# Side-chain swaps in a nanobody against a ribonuclease P protein

The target was the ribonuclease P protein component from Candidatus Uhrbacteria.

Target sequence: MLTRPQRLVREEDFTRVYRRGRQARGGWLTLRVGPGLRGQTRFGIVVPNAVVARAVNRNRIRRQLRALIAHEFSTFPNGFDCIFQVHASPPRTMAEIKAEFMQVREKLNRHS

Starting nanobody, numbered sequentially along the chain: EVQLVESGGGLVQAGGSLRLSCVASGITSSDNIMAWYRQPPGNERDWVATIGGDRTNYADSVKGRFTVSRDNAKNTLYLQMNSLEPEDTATYYCWDLNVAIWGQGTLVTVSS

Co-folded model of the target and the binder:
């Protein structure tokens, strides 16, 4: 579970990452990373109503992504602000969600 | 192959100044996100500063004393360190988000 200091919550921080961040785009998930304002890397998750219409489904994908962030990004260097944006209908299983999560993470780490 | 080489470290008295350099081979993007970290003796690496595009961010402990900058034509990241304190003693590393590699580090020792 992400702690409060690890969560990206302010609108201006989202805007900064969105406009100035590097991105890696997958089939349904995009990862954006920009310079952070604090020492600990922070993460935000965006699940638009237009993409995932039912709240129960939005809450499910948010929980799944938070779990993956907590587990798979523990070694990511501090000092960044990161946004995971769902841009198309996500799959339902954790295995499929993890596969795309790892793909966008790897794309970002190799080159833009 | 990409390499990051830090230089400019040394012994300096408290209150003094140093400028660190990090030369990156094979990296020419003006929007590249790079950062400085430091590892005090016997401790974990801590974030110092990040630069991406035209934005910079600093750890609270160095804000106002340190300035990160870069010369994209030379593929060089700089850290100007002023008003140095003994607590700034550490090996300083640069890190590049796109290739996810660390440099070798350069030792800064601040004597009281």
């Amino acid at each position: 579970m992400l702690t409060r200091p690890q969560r990206l919550v302010r609108e201006e921080d989202f805007t900064r990452v969105y406009r100035r961040g590097r991105q890696a785009r997958g089939g349904w998930l995009t990862l954006r990373v920009g310079p952070g304002l604090r020492g600990q890397t922070r993460f935000g998750i965006v699940v638009p109503n237009a993409v995932v219409a039912r709240a129960v489904n939005r809450n499910r994908i948010r929980r799944q992504l938070r779990a993956l962030i907590a587990h798979e990004f523990s070694t990511f260097p501090n000092g960044f602000d990161c946004i995971f944006q769902v841009h198309a209908s996500p799959p339902r299983t954790m295995a499929e969600i993890k596969a795309e999560f790892m793909q966008v993470r790897e794309k970002l780490n190799r080159h833009s | 192959e990409v390499q990051l080489v830090e230089s400019g470290g040394g012994l300096v008295q408290a209150g003094g100044s140093l400028r660190l350099s990090c030369v990156a081979s094979g990296i020419t993007s003006s929007d590249n996100i790079m950062a400085w970290y430091r590892q005090p003796p016997g401790n974990e690496r801590d974030w110092v500063a990040t630069i991406g595009g035209d934005r910079t961010n600093y750890a609270d402990s160095v804000k106002g004393r340190f300035t990160v900058s870069r010369d994209n034509a030379k593929n060089t990241l700089y850290l100007q360190m002023n008003s140095l304190e003994p607590e700034d003693t550490a090996t300083y590393y640069c890190w590049d988000l796109n290739v996810a590699i660390w440099g070798q580090g350069t030792l800064v020792t601040v004597s009281s």

Every structure and binding outcome described here came from a prediction model, and none was measured.

## R55→W

The first variant carried R55→W in the binder's CDR2, and predicted binding stayed about where it had been. This swap traded a flexible, positively charged side chain for a broad aromatic one. The model could not settle on a placement for either version of the nanobody, so we had no contacts to compare. The starting sequence remained our working design, the one on which the next variant was built.

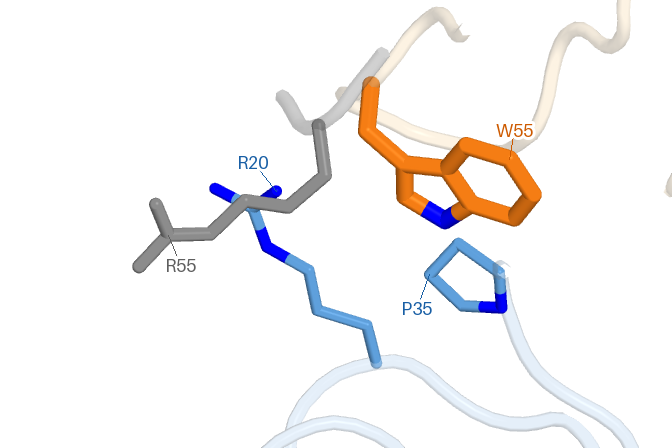
R55→W near target R20 and P35, with the old side chain in gray, the new one in orange and the target's residues in blue. In every panel, a dashed line is a polar contact in that particular model; only those that persist from model to model count as bonds in the text.

## G52→Q

With G52→Q, also in CDR2, the nanobody was predicted to bind more tightly. The glycine version had no dependable position on the target, but now we had an interface to look at. The binder's Q52 made a hydrogen bond to the backbone of target R20 and rested against target P35.

Glycine has no side chain, whereas glutamine offers a short hydrocarbon stem with a hydrogen-bonding amide at its tip. That combination plausibly gave the loop an anchor. Q52 went into the working design.

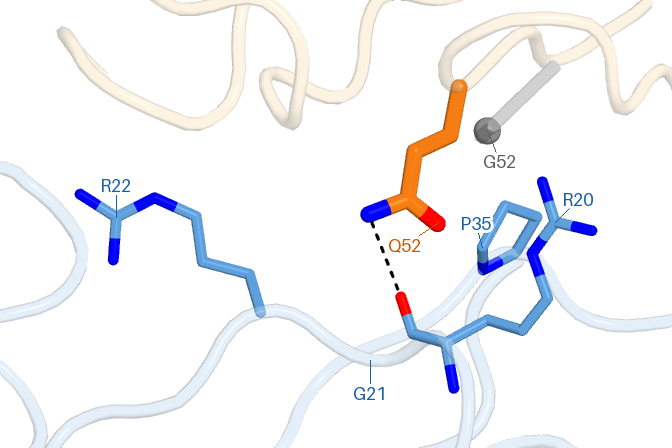
G52→Q, shown with target R20, G21, R22 and P35.

## N57→Q

Further along CDR2, N57→Q was predicted to diminish binding sharply. The binder's N57 had only grazed target P35, G36 and L37, yet with glutamine there the model could no longer place the nanobody reliably.

The two side chains end in the same amide and differ by a single methylene group. Perhaps reach mattered beside this stretch of the target, although such light contacts did not explain so large a loss. We kept N57.

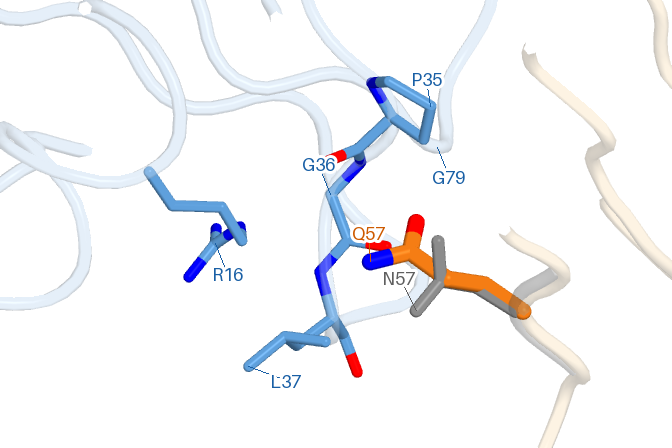
The N57→Q variant laid onto the earlier design's pose, with target R16, P35, G36, L37 and G79.

## N57→W

At the same position, N57→W gave a variant that was far less likely to bind, by the model. Asparagine's faint contact with target P35, G36 and L37 again gave way to an uncertain placement. Tryptophan offers much more surface for packing, but surface helps only where it fits. With both a longer amide and a large ring faring badly, we could infer a preference for something compact. The working design stayed as it was.

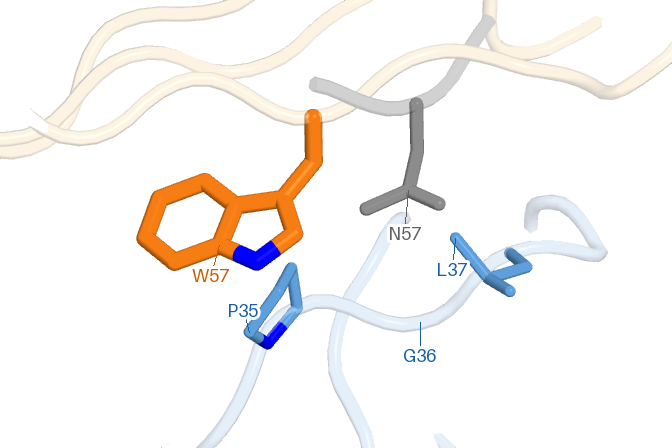
N57→W beside target P35, G36 and L37.

## I33→Y

Over in CDR1, the swap was I33→Y, and the modelled interface deteriorated severely. The binder's I33 had nestled among target R22, G34, P35 and F80, while the tyrosine variant had no trustworthy binding arrangement.

A glycine, a proline, a phenylalanine and the stem of an arginine make a largely nonpolar seat, well suited to a branched aliphatic side chain. Tyrosine is longer and more rigid, and it ends in a hydroxyl, so it probably could not occupy the same space. Isoleucine stayed.

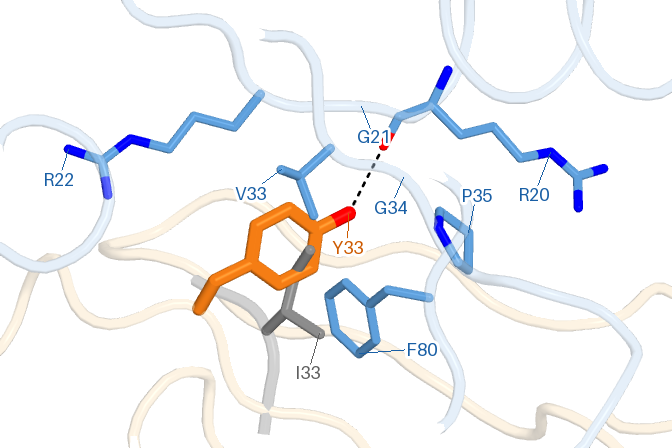
I33→Y among target R20, G21, R22, V33, G34, P35 and F80.

## R55→Q

Back in CDR2, R55→Q was predicted to boost binding. The binder's R55 had been lying against target R20, which put two positive charges close together. Glutamine kept that contact without the charge, so relief of repulsion was the likely explanation.

New contacts also appeared in CDR3, where the binder's L97 met target L108 and its N98 met target H111. A swap in one loop had apparently affected how another was seated. Q55 joined Q52 in the working design.

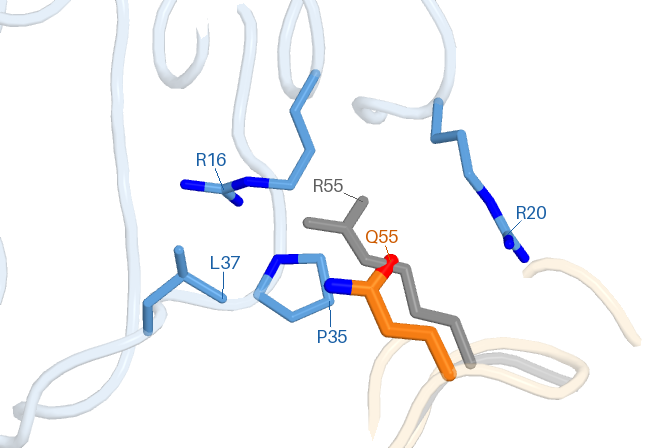
R55→Q with target R16, R20, P35 and L37.

## D31→S/V99→L

The next variant paired a CDR1 swap with one in CDR3, D31→S/V99→L, and it was expected to be a weaker binder. The binder's D31 had brushed target R22, whereas serine found no lasting partner. In CDR3, the binder's V99 had been just within reach of target N109, and the longer leucine leaned on target H111 instead.

So the variant picked up a contact and still lost ground. Removing a negative charge near an arginine may have been costly, but this pair alone could not tell us which swap was responsible. Neither was carried forward.

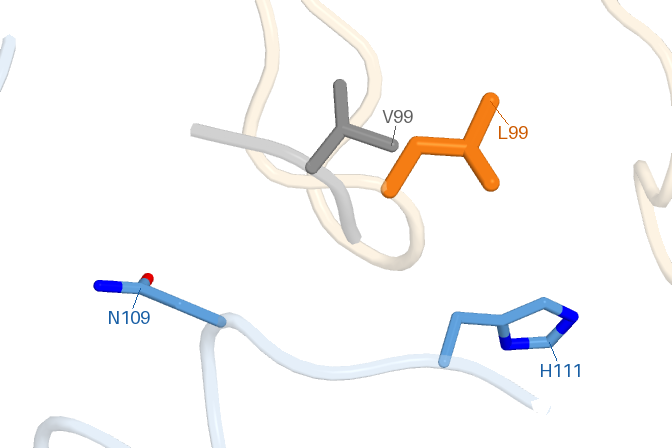
The V99→L swap, with target N109 and H111.

## N32→R/D54→P

By the model, N32→R/D54→P made binding much less likely. In the working design, N32 of CDR1 had lightly touched target R22, and D54 of CDR2 had done the same with target R20. After the swaps, the nanobody had no well-defined position.

Chemistry gave us two suspects. The new arginine brought positive charge toward a target arginine, while the proline removed a negative charge and restricted the loop's backbone. Either or both could have done the damage, and both were dropped.

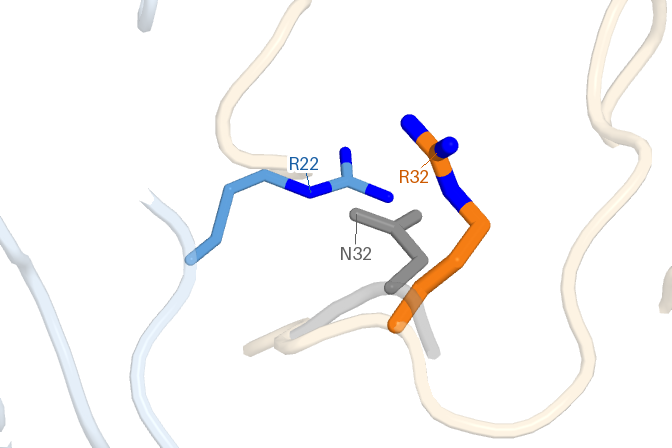
The N32→R swap next to target R22.

## Q55→L

The modelled interface improved with Q55→L in CDR2. Glutamine had rested on target R20 alone, but leucine spanned both R20 and P35. Nearby, the binder's N57 settled against target L37.

We tend to think of arginine only as a charge, but its stem is hydrocarbon, as is the ring of a proline. Together these two target residues seemed to offer a nonpolar patch that leucine covered better than glutamine had. The working design now carried Q52 and L55.

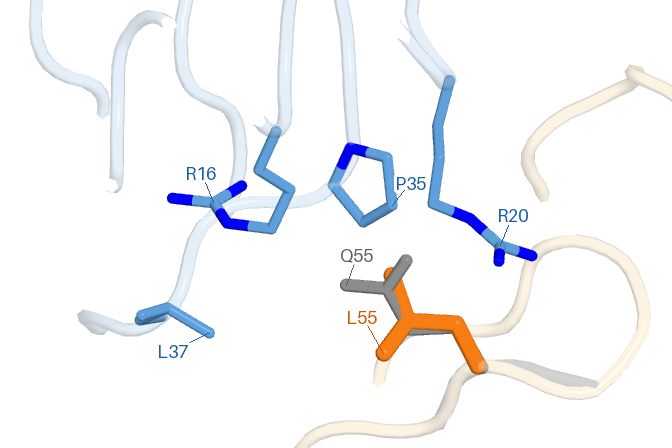
Q55→L, drawn with target R16, R20, P35 and L37.

## T50→Y

T50→Y, at the start of CDR2, was predicted to bind far more weakly. The binder's small T50 had sat against target P35, and with tyrosine in its place the model found no convincing complex. That proline was already surrounded by the binder's I33, Q52 and L55, so there was probably little room for an aromatic ring from this direction. We stayed with threonine.

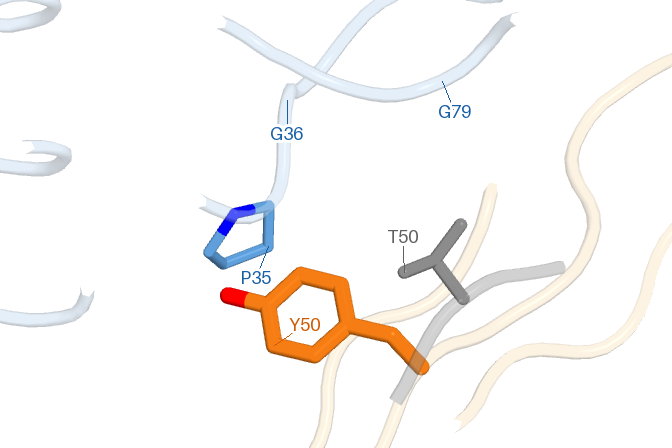
T50→Y near target P35, G36 and G79.

## S30→K/D54→G

Predicted binding diminished with S30→K/D54→G. Position 30 in the binder's CDR1 made no consistent contact as either serine or lysine. In CDR2, however, D54 had by now formed a salt bridge with target R20, and glycine put nothing in its place. The neighboring L55 also lost its hold on target P35.

The missing salt bridge was the more obvious explanation, perhaps together with a looser loop. Still, we could not rule out a cost from adding lysine to a binder facing an arginine-rich surface. Both swaps were left behind.

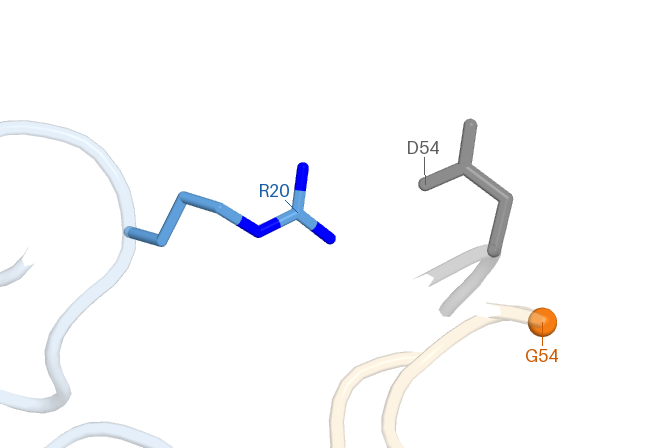
The D54→G swap beside target R20.

## L55→K

With L55→K in CDR2, the modelled interface deteriorated badly. Leucine had covered target R20 and P35, whereas lysine kept only R20 and placed a positive charge beside it. The binder's Q52 lost its hydrogen bond to the R20 backbone, and its L97 came away from target R22. A new contact between binder V99 and target H111 did not compensate.

This echoed what we had seen with arginine at position 55. Repulsion from R20, along with the smaller nonpolar contact, probably disturbed the wider interface. L55 remained in the working design.

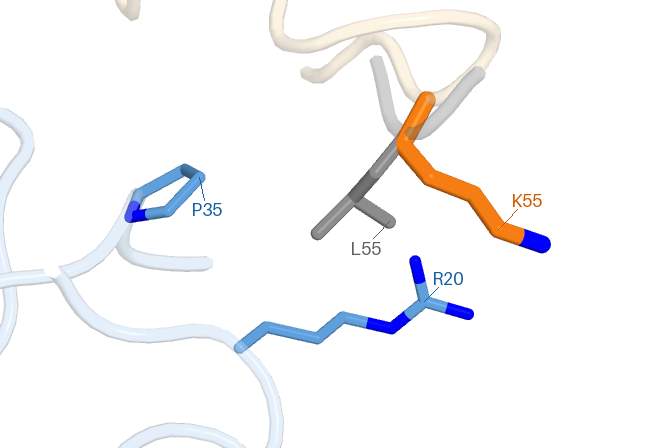
L55→K with target R20 and P35.

## D31→S

Made alone, the CDR1 swap D31→S was expected to give a much weaker binder. Locally, only a glancing contact with target R22 disappeared. Elsewhere, though, the binder's I33 parted from target P35, its Q52 lost the hydrogen bond to the backbone of target R20, and its L97 left target R22.

Charges attract without close contact, so the aspartate may have helped orient the nanobody toward the target's arginines. The result also cast suspicion on D31→S in the earlier pair, although that loss had been smaller and the background different. We kept D31.

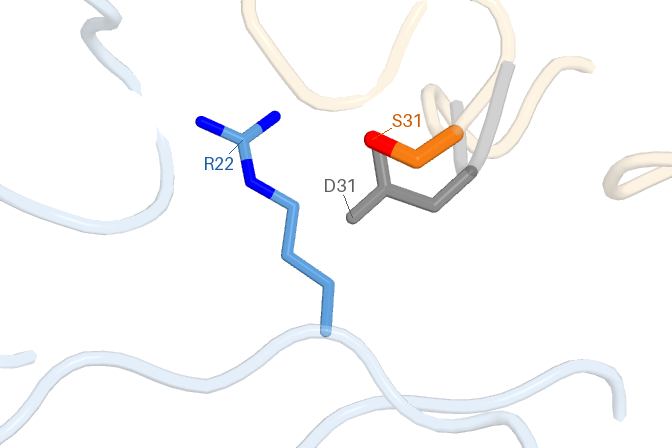
D31→S alongside target R22.

## L55→W/A100→G

The variant with L55→W/A100→G was predicted to bind more tightly. In CDR2, tryptophan retained leucine's contacts with target R20 and P35 and extended to L37. The binder's N57 switched from resting against L37 to hydrogen bonding with its backbone, and the binder's D31 drew closer to target R22.

In CDR3, A100 had pressed against target N109, which glycine only skimmed, while the binder's L97 gained a backbone hydrogen bond to N109. The larger ring may have covered its patch better, and glycine may have let CDR3 settle, but we could not divide the credit. Tryptophan at position 55 had made no evident difference in the starting sequence, so any benefit presumably depended on its surroundings, such as Q52. Both swaps entered the working design.

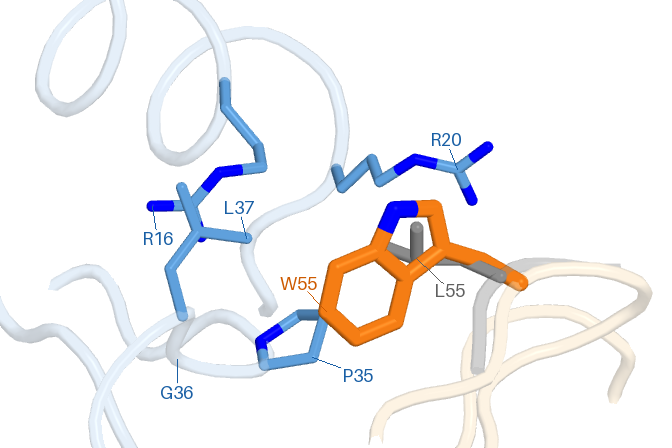
The L55→W swap among target R16, R20, P35, G36 and L37.

## N98→D

N98→D, in CDR3, left predicted binding essentially unchanged. The binder's N98 had hydrogen bonded to target R22, lain against target R110 and paired backbone to backbone with it. Aspartate made a salt bridge to R22 and backbone hydrogen bonds with both R110 and H111.

There were other gains. Binder D31 formed a salt bridge with target R22, binder I33 reached target V33, and binder T50 hydrogen bonded to the backbone of target G79. But target L37 lost both its contact with W55 and its hydrogen bond from N57. The gains and losses apparently cancelled, and the working design kept N98.

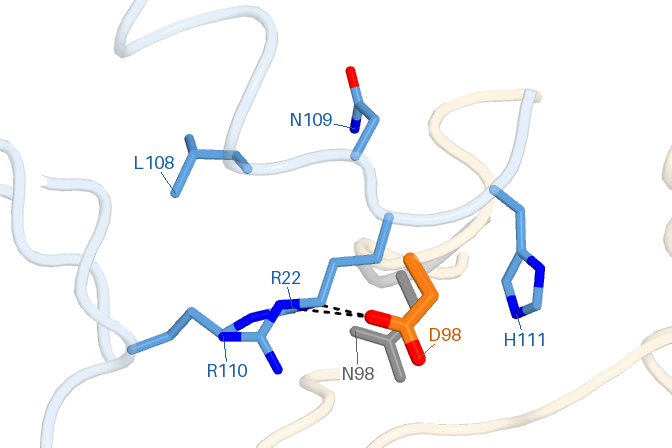
N98→D with target R22, L108, N109, R110 and H111.

## N57→L

In CDR2, N57→L was predicted to weaken binding greatly. The binder's N57 had been hydrogen bonding to the backbone of target G36 and L37, and leucine merely lay against L37.

Leucine is roughly asparagine's shape, but its side chain cannot make hydrogen bonds. Taken with the glutamine and tryptophan variants, this suggested that the position needed both a short reach and a polar tip. The swap was not kept.

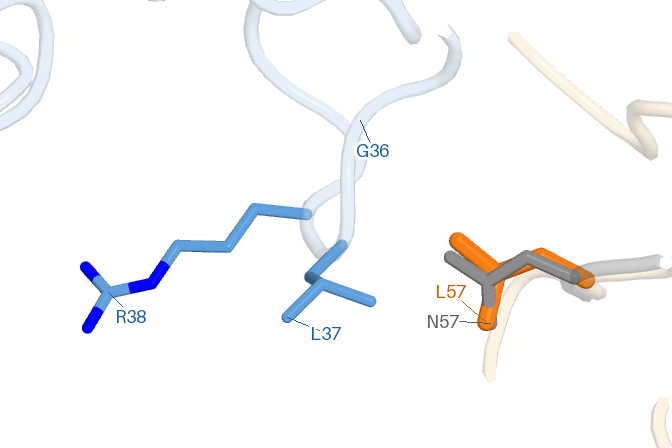
N57→L next to target G36, L37 and R38.

## G52→Q/R55→W/A100→G

The best design overall was the one reached with L55→W/A100→G. It differed from the start by G52→Q/R55→W/A100→G and was expected to be a far stronger binder, with an interface the model placed confidently.

Final sequence: EVQLVESGGGLVQAGGSLRLSCVASGITSSDNIMAWYRQPPGNERDWVATIQGDWTNYADSVKGRFTVSRDNAKNTLYLQMNSLEPEDTATYYCWDLNVGIWGQGTLVTVSS

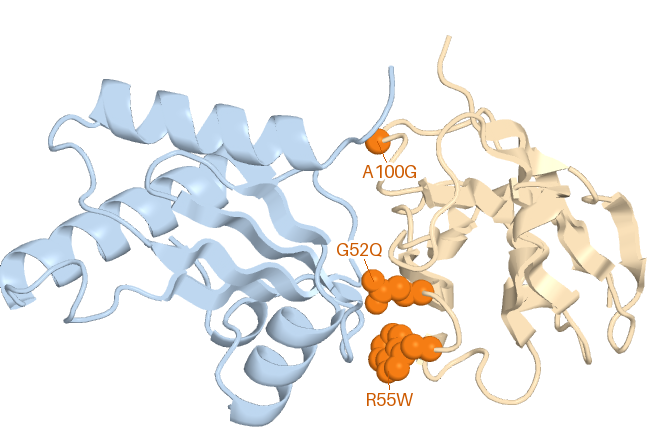
The whole final complex, with the target in pale blue, the binder in pale orange and the side chains that differ from the start as orange spheres.

## What the predictions favored

So what did this target want from a binder? The predictions favored a close fit around target P35, supplied by the binder's I33, T50, Q52 and W55. That meant modest side chains at 33 and 50, a glutamine at 52 that reached the backbone of target R20, and an uncharged, preferably hydrophobic residue at 55. At 57, the short amide of asparagine suited the backbone of target G36 and L37.

The model also favored keeping the binder's acidic D31 and D54 near target R22 and R20, although another acid at 98 brought no net gain. In CDR3, L97 provided nonpolar contact with target R22, V33 and F76, while a polar residue at 98 linked target R22 and R110. The binder's aromatic Y37, W47, W95 and W102 covered the target's stretch from P77 to F80, but no variant tested them.

The things to avoid, by these predictions, were positive charge beside target R20, loss of the nearby aspartates, bulky rings at binder positions 33 and 50, and longer or nonpolar side chains at 57.